The target is a NUDIX hydrolase from Bacillales, a member of an enzyme family that typically cleaves nucleoside diphosphate derivatives. The site in question is made mostly of β-strands, including the N-terminal one, and the loops around them.

The target sequence is: MFVWEGSAAVCVNDHRQLLMVLQGTPEEPKRWSVPSGGKKPGETLQECCVREVWEETGFVARIRREMWVKRMKSNDAQITVHYFETEIIGGHPRLHDPDGLIHEVAWISPEALEHLELSFPEDRDPLLSVLRSRRSP

The starting design is a largely helical minibinder of 68 residues: SEKRLSDYLFLLVLRLIRLGAEVAAMPGPGARERYIEEERRRMLASMPESEREDAEEIIEGFIEDLRQ

The two are predicted to dock like this:
Amino acid sequence: MFVWEGSAAVCVNDHRQLLMVLQGTPEEPKRWSVPSGGKKPGETLQECCVREVWEETGFVARIRREMWVKRMKSNDAQITVHYFETEIIGGHPRLHDPDGLIHEVAWISPEALEHLELSFPEDRDPLLSVLRSRRSP
Amino acid sequence: SEKRLSDYLFLLVLRLIRLGAEVAAMPGPGARERYIEEERRRMLASMPESEREDAEEIIEGFIEDLRQ
Repeated sequence: MFVWEGSAAVCVNDHRQLLMVLQGTPEEPKRWSVPSGGKKPGETLQECCVREVWEETGFVARIRREMWVKRMKSNDAQITVHYFETEIIGGHPRLHDPDGLIHEVAWISPEALEHLELSFPEDRDPLLSVLRSRRSP
Repeated sequence: SEKRLSDYLFLLVLRLIRLGAEVAAMPGPGARERYIEEERRRMLASMPESEREDAEEIIEGFIEDLRQ
């Protein structure tokens, strides 16, 4: 049985835009997701979340709270993703992705999120709900 | 026993979930089977050699479930 446990960062800026990355292997269509990755041995899920944001975007994040947990099951694979609300406290856009799987970093509007090709299509509605709960200035 | 997915195999699982949705929307078992076989070949070709044995196991298990 194959298992994956990791963290995903839900980071919304003052313009109601969501931090997202374009990911995929070189031979396949690239798709968007929030910054996310697998937990390393000895690491907490919060530490994993902060590390993945830095590796994939170059931003330094602080954890605000855990938002939800997604569990996915398929035949011989079990996937658990812990979503954390995060705040950017520093850093600059750049890629520190050793596997070459991240190709772009962007702040994504709710309108764009409605139509983007997502790595996790089931995340669209929860993420839109987060963006819609934010008030315009 | 549990085996941890690499990031390549994790992305493979995501693609397999999407394949299931695409196949469910297709008419006719012939078209479905041709698409499944073509996507299977593409997924395996995109894997590093070191991941290919595990990828084959994951793909076959998922496709077996899809055919039920």

Every structure and effect described here comes from computational prediction, not measurement. Each mutant is built on, and compared with, the best design so far, which we call the baseline.

## Mutant 1: G61N

In the presence of G61N, predicted binding to the target appears unaffected. The substitution puts a small polar side chain on the binder's third helix, but neither this mutant nor the starting design can be placed reliably on the target, so there are no contacts to interpret. The starting design remains the baseline.

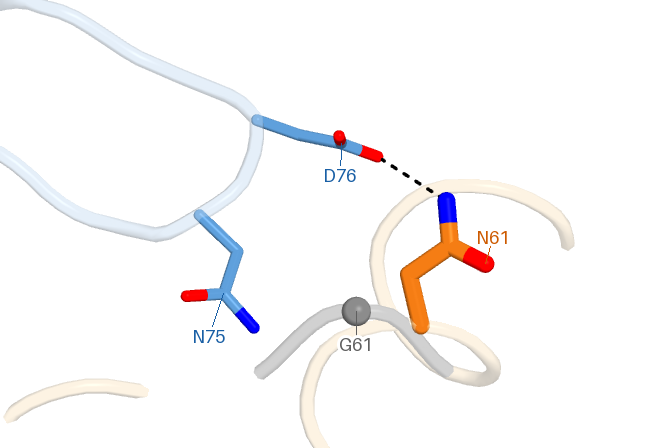
G61N is shown with target N75 and D76, with the old residue in gray, the new one in orange and the target's residues in blue. These views use one predicted model apiece and draw its polar contacts as dashes; the description keeps to bonds found in a majority of the models.

## Mutant 2: S1I+D54Y+F62R

Computed binding strength for the S1I+D54Y+F62R variant seems lower than for the baseline. The binder's N-terminus becomes more hydrophobic, while its third helix trades an acid for an aromatic ring and a ring for a positive charge. With no dependable model of either complex, the loss goes unexplained, and none of these substitutions is kept.

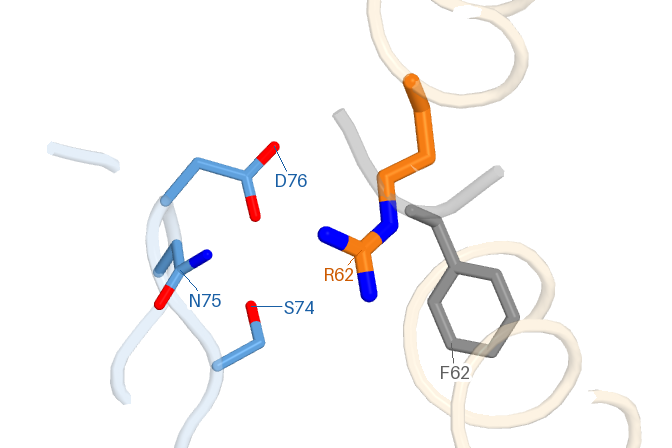
F62R is shown with target S74, N75 and D76.

## Mutant 3: S1D

For S1D, the predicted change in binding is essentially none. An acid replaces the binder's first serine, and how the two proteins meet is still uncertain. The serine stays.

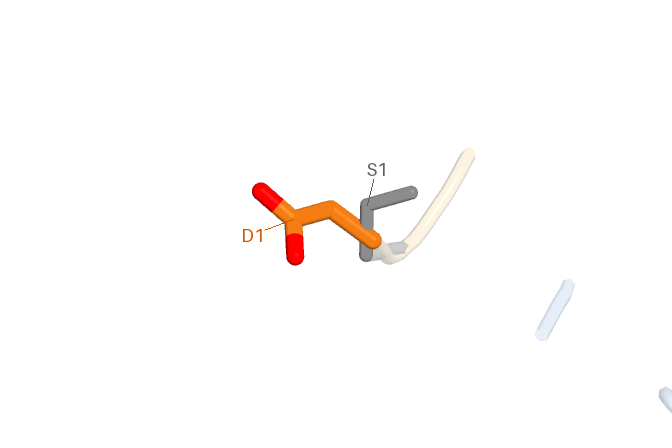
S1D is shown with no target residue near enough to draw.

## Mutant 4: R18L

In terms of modelled binding, R18L presumably leaves the binder on par with the baseline. Swapping a long, charged side chain on the first helix for a hydrophobic one does not settle the binder into a definite position, so we continue from the starting design.

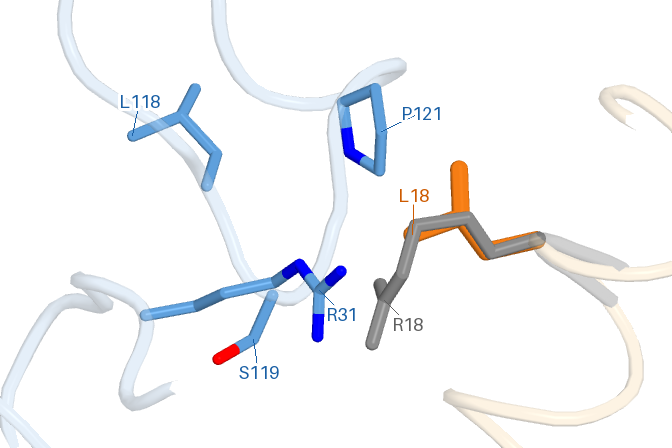
R18L is shown with target R31, L118, S119 and P121.

## Mutant 5: L5M+I58L

With L5M+I58L installed, the design is expected to prove a superior binder, and we now have an interface to read. Binder M5, in the loop before the first helix, lies against target F2, V3, W4 and I79, and its backbone hydrogen-bonds to that of V3. Binder L58, on the third helix, also meets target F2.

Both substitutions thus converge on the target's N-terminal strand. Flexible methionine may follow this hydrophobic surface more closely, and leucine may fit F2 better than β-branched isoleucine does, but their contributions cannot be separated. The pair becomes part of the baseline.

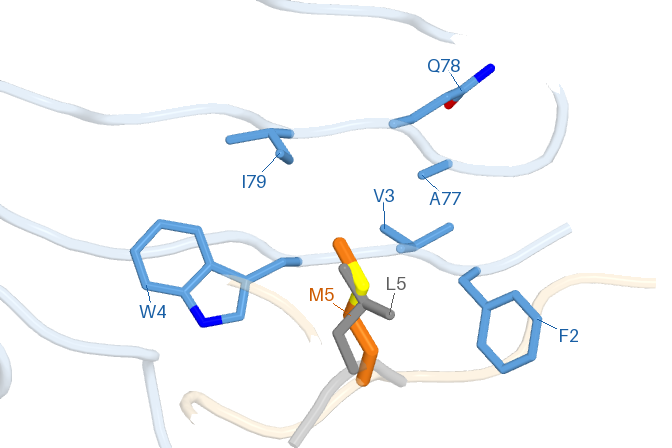
L5M is shown with target F2, V3, W4, A77, Q78 and I79.

## Mutant 6: Y8K

In the presence of Y8K, predicted binding appears enhanced. The tyrosine, on the binder's first helix, rests against target T25, D99 and L101 and hydrogen-bonds to the D99 backbone, whereas the lysine only grazes L101. Contacts alone therefore do not explain the gain. Perhaps tyrosine is too bulky for these loops, or a more polar side chain suits the neighbourhood of acidic D99. K8 is carried forward.

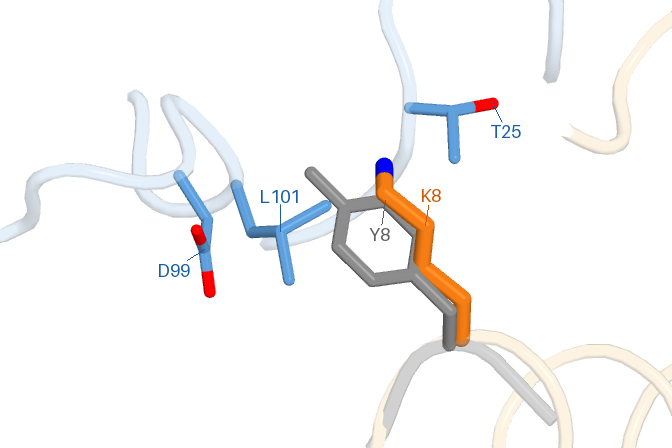
Y8K is shown with target T25, D99 and L101.

## Mutant 7: F62H

Modelled binding strength for the F62H variant seems higher than for the baseline. The phenylalanine on the third helix simply leans on target S74. Histidine hydrogen-bonds to both the side chain and the backbone of S74 and lies against target N75, which suggests that this polar edge prefers a ring able to hydrogen-bond.

Elsewhere, binder R4 loses a hydrogen bond to the backbone of target K39, and binder D7 comes near the like-charged target D99. Any cost is apparently outweighed, and H62 joins the baseline.

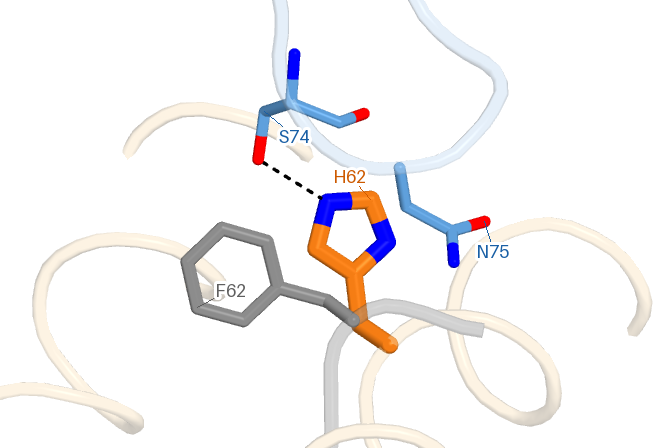
F62H is shown with target S74 and N75.

## Mutant 8: R4I+G61N

For R4I+G61N, the computed change in binding is negligible. Binder R4, on the short N-terminal strand, only brushes target V3 and E5, and isoleucine keeps just the light touch on V3. Binder N61 retains the glycine's backbone hydrogen bond to target N75 and adds packing and a hydrogen bond with target D76. The new bond may do little more than replace bonds to water. The baseline is unchanged.

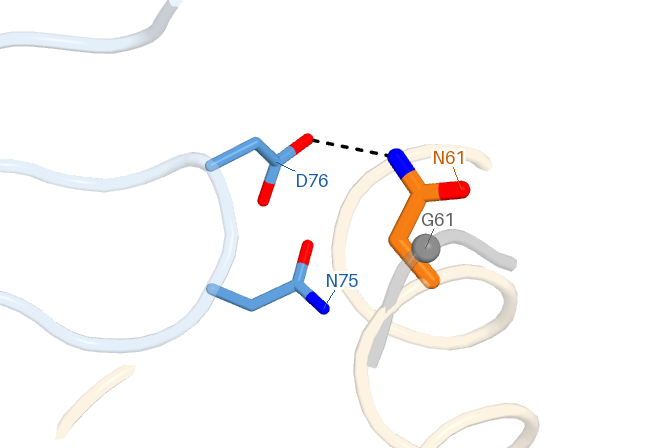
G61N is shown with target N75 and D76.

## Mutant 9: E2D+D54N+L58F

In terms of predicted binding, E2D+D54N+L58F makes the binder far inferior to the baseline. Locally, little changes: binder D2 still meets target M1 and V3, N54 still meets target F2, and F58 reaches target A77 as well as F2.

Further away, however, binder S1 loses its backbone pairing with target M1, and binder H62 loses its bond to the backbone of target S74. A larger ring at position 58 could be levering the binder out of place, although the other substitutions may share the blame. All three are dropped.

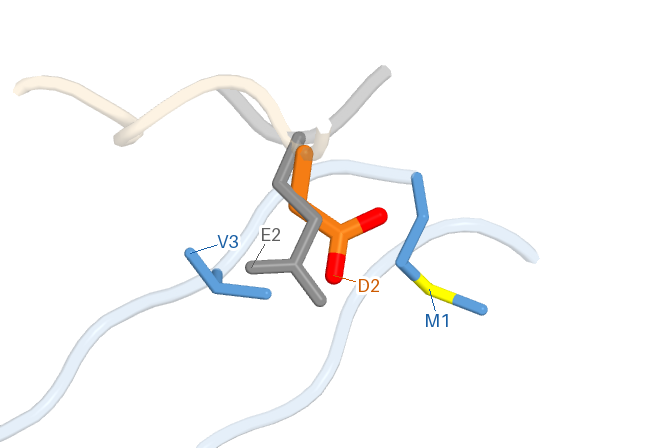
E2D is shown with target M1 and V3.

## Mutant 10: M47I

With M47I installed, the design is expected to be an equivalent binder. Neither methionine nor isoleucine in this binder loop makes lasting contact with the target, which probably accounts for the indifference. M47 stays.

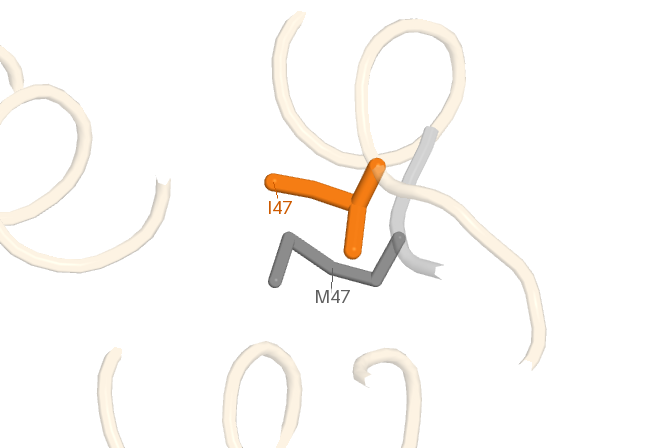
M47I is shown with no target residue near enough to draw.

## Mutant 11: F10W

In the presence of F10W, modelled binding appears diminished. From the first helix, either ring sits in the hydrophobic patch formed by target W4, I79 and F120. Binder R18 even gains a salt bridge to target E28, and binder D7 moves away from target D99, so the contacts offer no obvious cause. A reasonable guess is that the indole is too large for the patch. The baseline keeps F10.

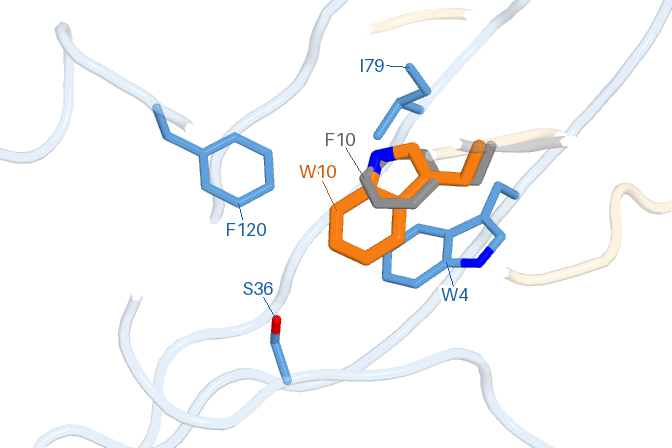
F10W is shown with target W4, S36, I79 and F120.

## Mutant 12: S6A+L58F

Predicted binding strength for the S6A+L58F variant is far lower than for the baseline. Beforehand, binder S6 lightly touches target W4 and L58 rests on target F2; afterwards, the binder can no longer be placed with confidence.

This is another large loss involving L58F, which strengthens the suspicion of crowding at target F2. Still, S6 sits just before the first helix, where serine often acts as a cap, so its removal could matter too. Neither substitution is kept.

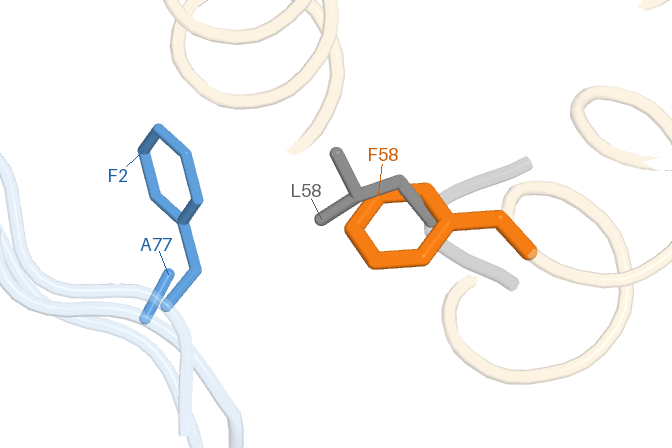
L58F is shown with target F2 and A77.

## Mutant 13: R4I+K8H+R15W

For R4I+K8H+R15W, the computed change in binding is an increase. Binder K8 by now lies against target D99, and histidine covers both D99 and L101. Further along the first helix, R15 scarcely reaches target E28, whereas tryptophan lays its broad ring against E27 and E28. Binder S46 also gains contact with target T25.

Binder I4 only skims target V3, and R4I was part of the neutral mutant 8. Fuller packing at positions 8 and 15 is thus the likelier cause, though neither substitution is tested alone. All three enter the baseline.

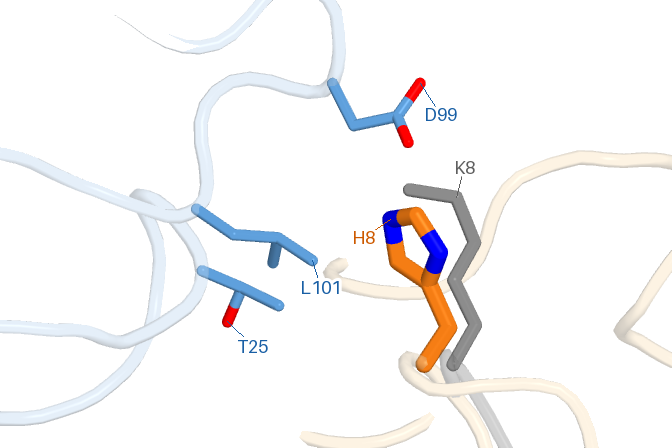
K8H is shown with target T25, D99 and L101.

## Mutant 14: M5I+L11R+H62F

In terms of modelled binding, M5I+L11R+H62F presumably makes the binder inferior to the baseline. Binder I5 keeps the backbone bond to target V3 and the contacts with F2 and W4, but loses methionine's packing against V3 and A77. At position 11, leucine's hydrophobic contact with target L101 gives way to arginine touching and hydrogen-bonding to target Q23. Binder F62 forfeits the hydrogen bonds to target S74 and the contact with N75.

Separating binder E57 from the like-charged target D76 does not compensate. Since H62F undoes the gain isolated in mutant 7, it probably contributes to the loss. The baseline stands.

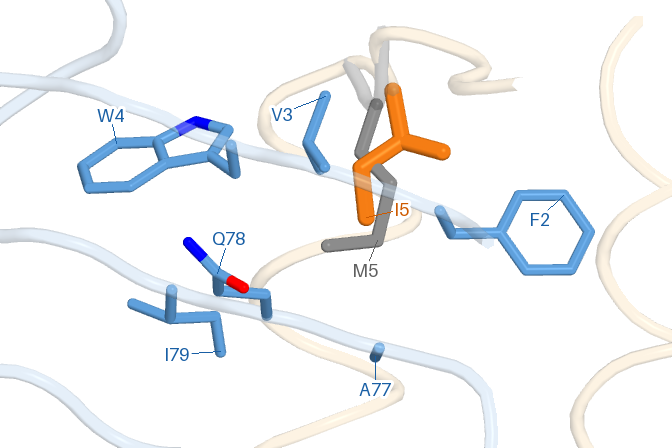
M5I is shown with target F2, V3, W4, A77, Q78 and I79.

## Mutant 15: F10M+R42K

With F10M+R42K installed, the design is predicted to be a superior binder. Binder M10 occupies the same patch of target W4, I79 and F120 as the phenylalanine, and binder L14, a helical turn away, now reaches target S119. On the second helix, position 42 makes only glancing contact with target E27 as either arginine or lysine.

A slimmer, flexible residue at position 10 may let the first helix seat better, which would agree with the loss on tryptophan, though a role for R42K cannot be excluded. Both are carried forward.

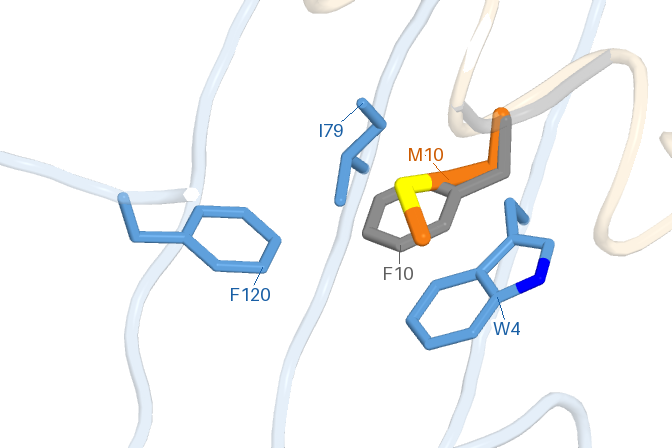
F10M is shown with target W4, I79 and F120.

## Mutant 16: V13A+R18K+L58Y

In the presence of V13A+R18K+L58Y, predicted binding appears sharply diminished. In the baseline, binder V13 sits against target A77 and I79, R18 forms a salt bridge with target E28 while lying alongside the like-charged R31, and L58 meets target F2. The mutant has no reliable placement to compare.

Alanine removes hydrophobic surface and lysine may alter the salt bridge, but an aromatic ring at position 58 is again the common suspect. The mutant is set aside.

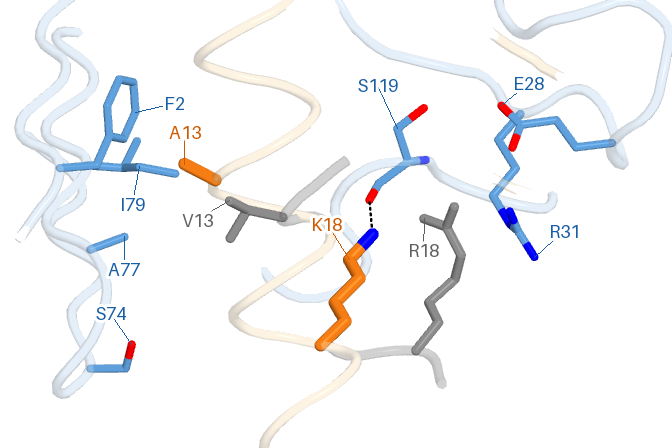
V13A+R18K is shown with target F2, E28, R31, S74, A77, I79 and S119.

## The final design and what the target wants

The best design is mutant 15, which differs from the start by R4I+L5M+Y8H+F10M+R15W+R42K+I58L+F62H. It is predicted to bind far better than the starting design, through a confidently modelled interface.

Its sequence is: SEKIMSDHLMLLVLWLIRLGAEVAAMPGPGARERYIEEERRKMLASMPESEREDAEELIEGHIEDLRQ

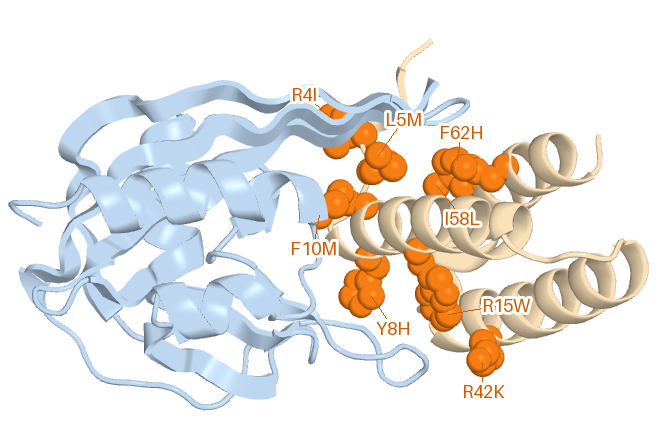
The final complex is shown with the target in pale blue, the binder in pale orange and the side chains that differ from the start as orange spheres.

The predictions favor a binder that pairs with the target's N-terminal strand, here through backbone bonds from binder S1, K3 and M5 to target M1 and V3. Beside this pairing, they favor medium-sized, nonaromatic hydrophobic side chains: methionine at binder positions 5 and 10 and leucine at 58, covering target F2, W4, I79 and F120. Binder L11, V13 and L14 extend that surface.

Around the polar rim, the clearest preference is for histidine at binder position 62, hydrogen-bonding to target S74. Histidine at 8 against target D99 and L101, and tryptophan at 15 against target E27 and E28, are favored in combination, with binder R18 supplying a salt bridge to E28.

The predictions argue against tyrosine at binder position 8, tryptophan at 10 and phenylalanine at 62. Above all, they warn against an aromatic residue at 58, which is never tested alone but accompanies every large loss.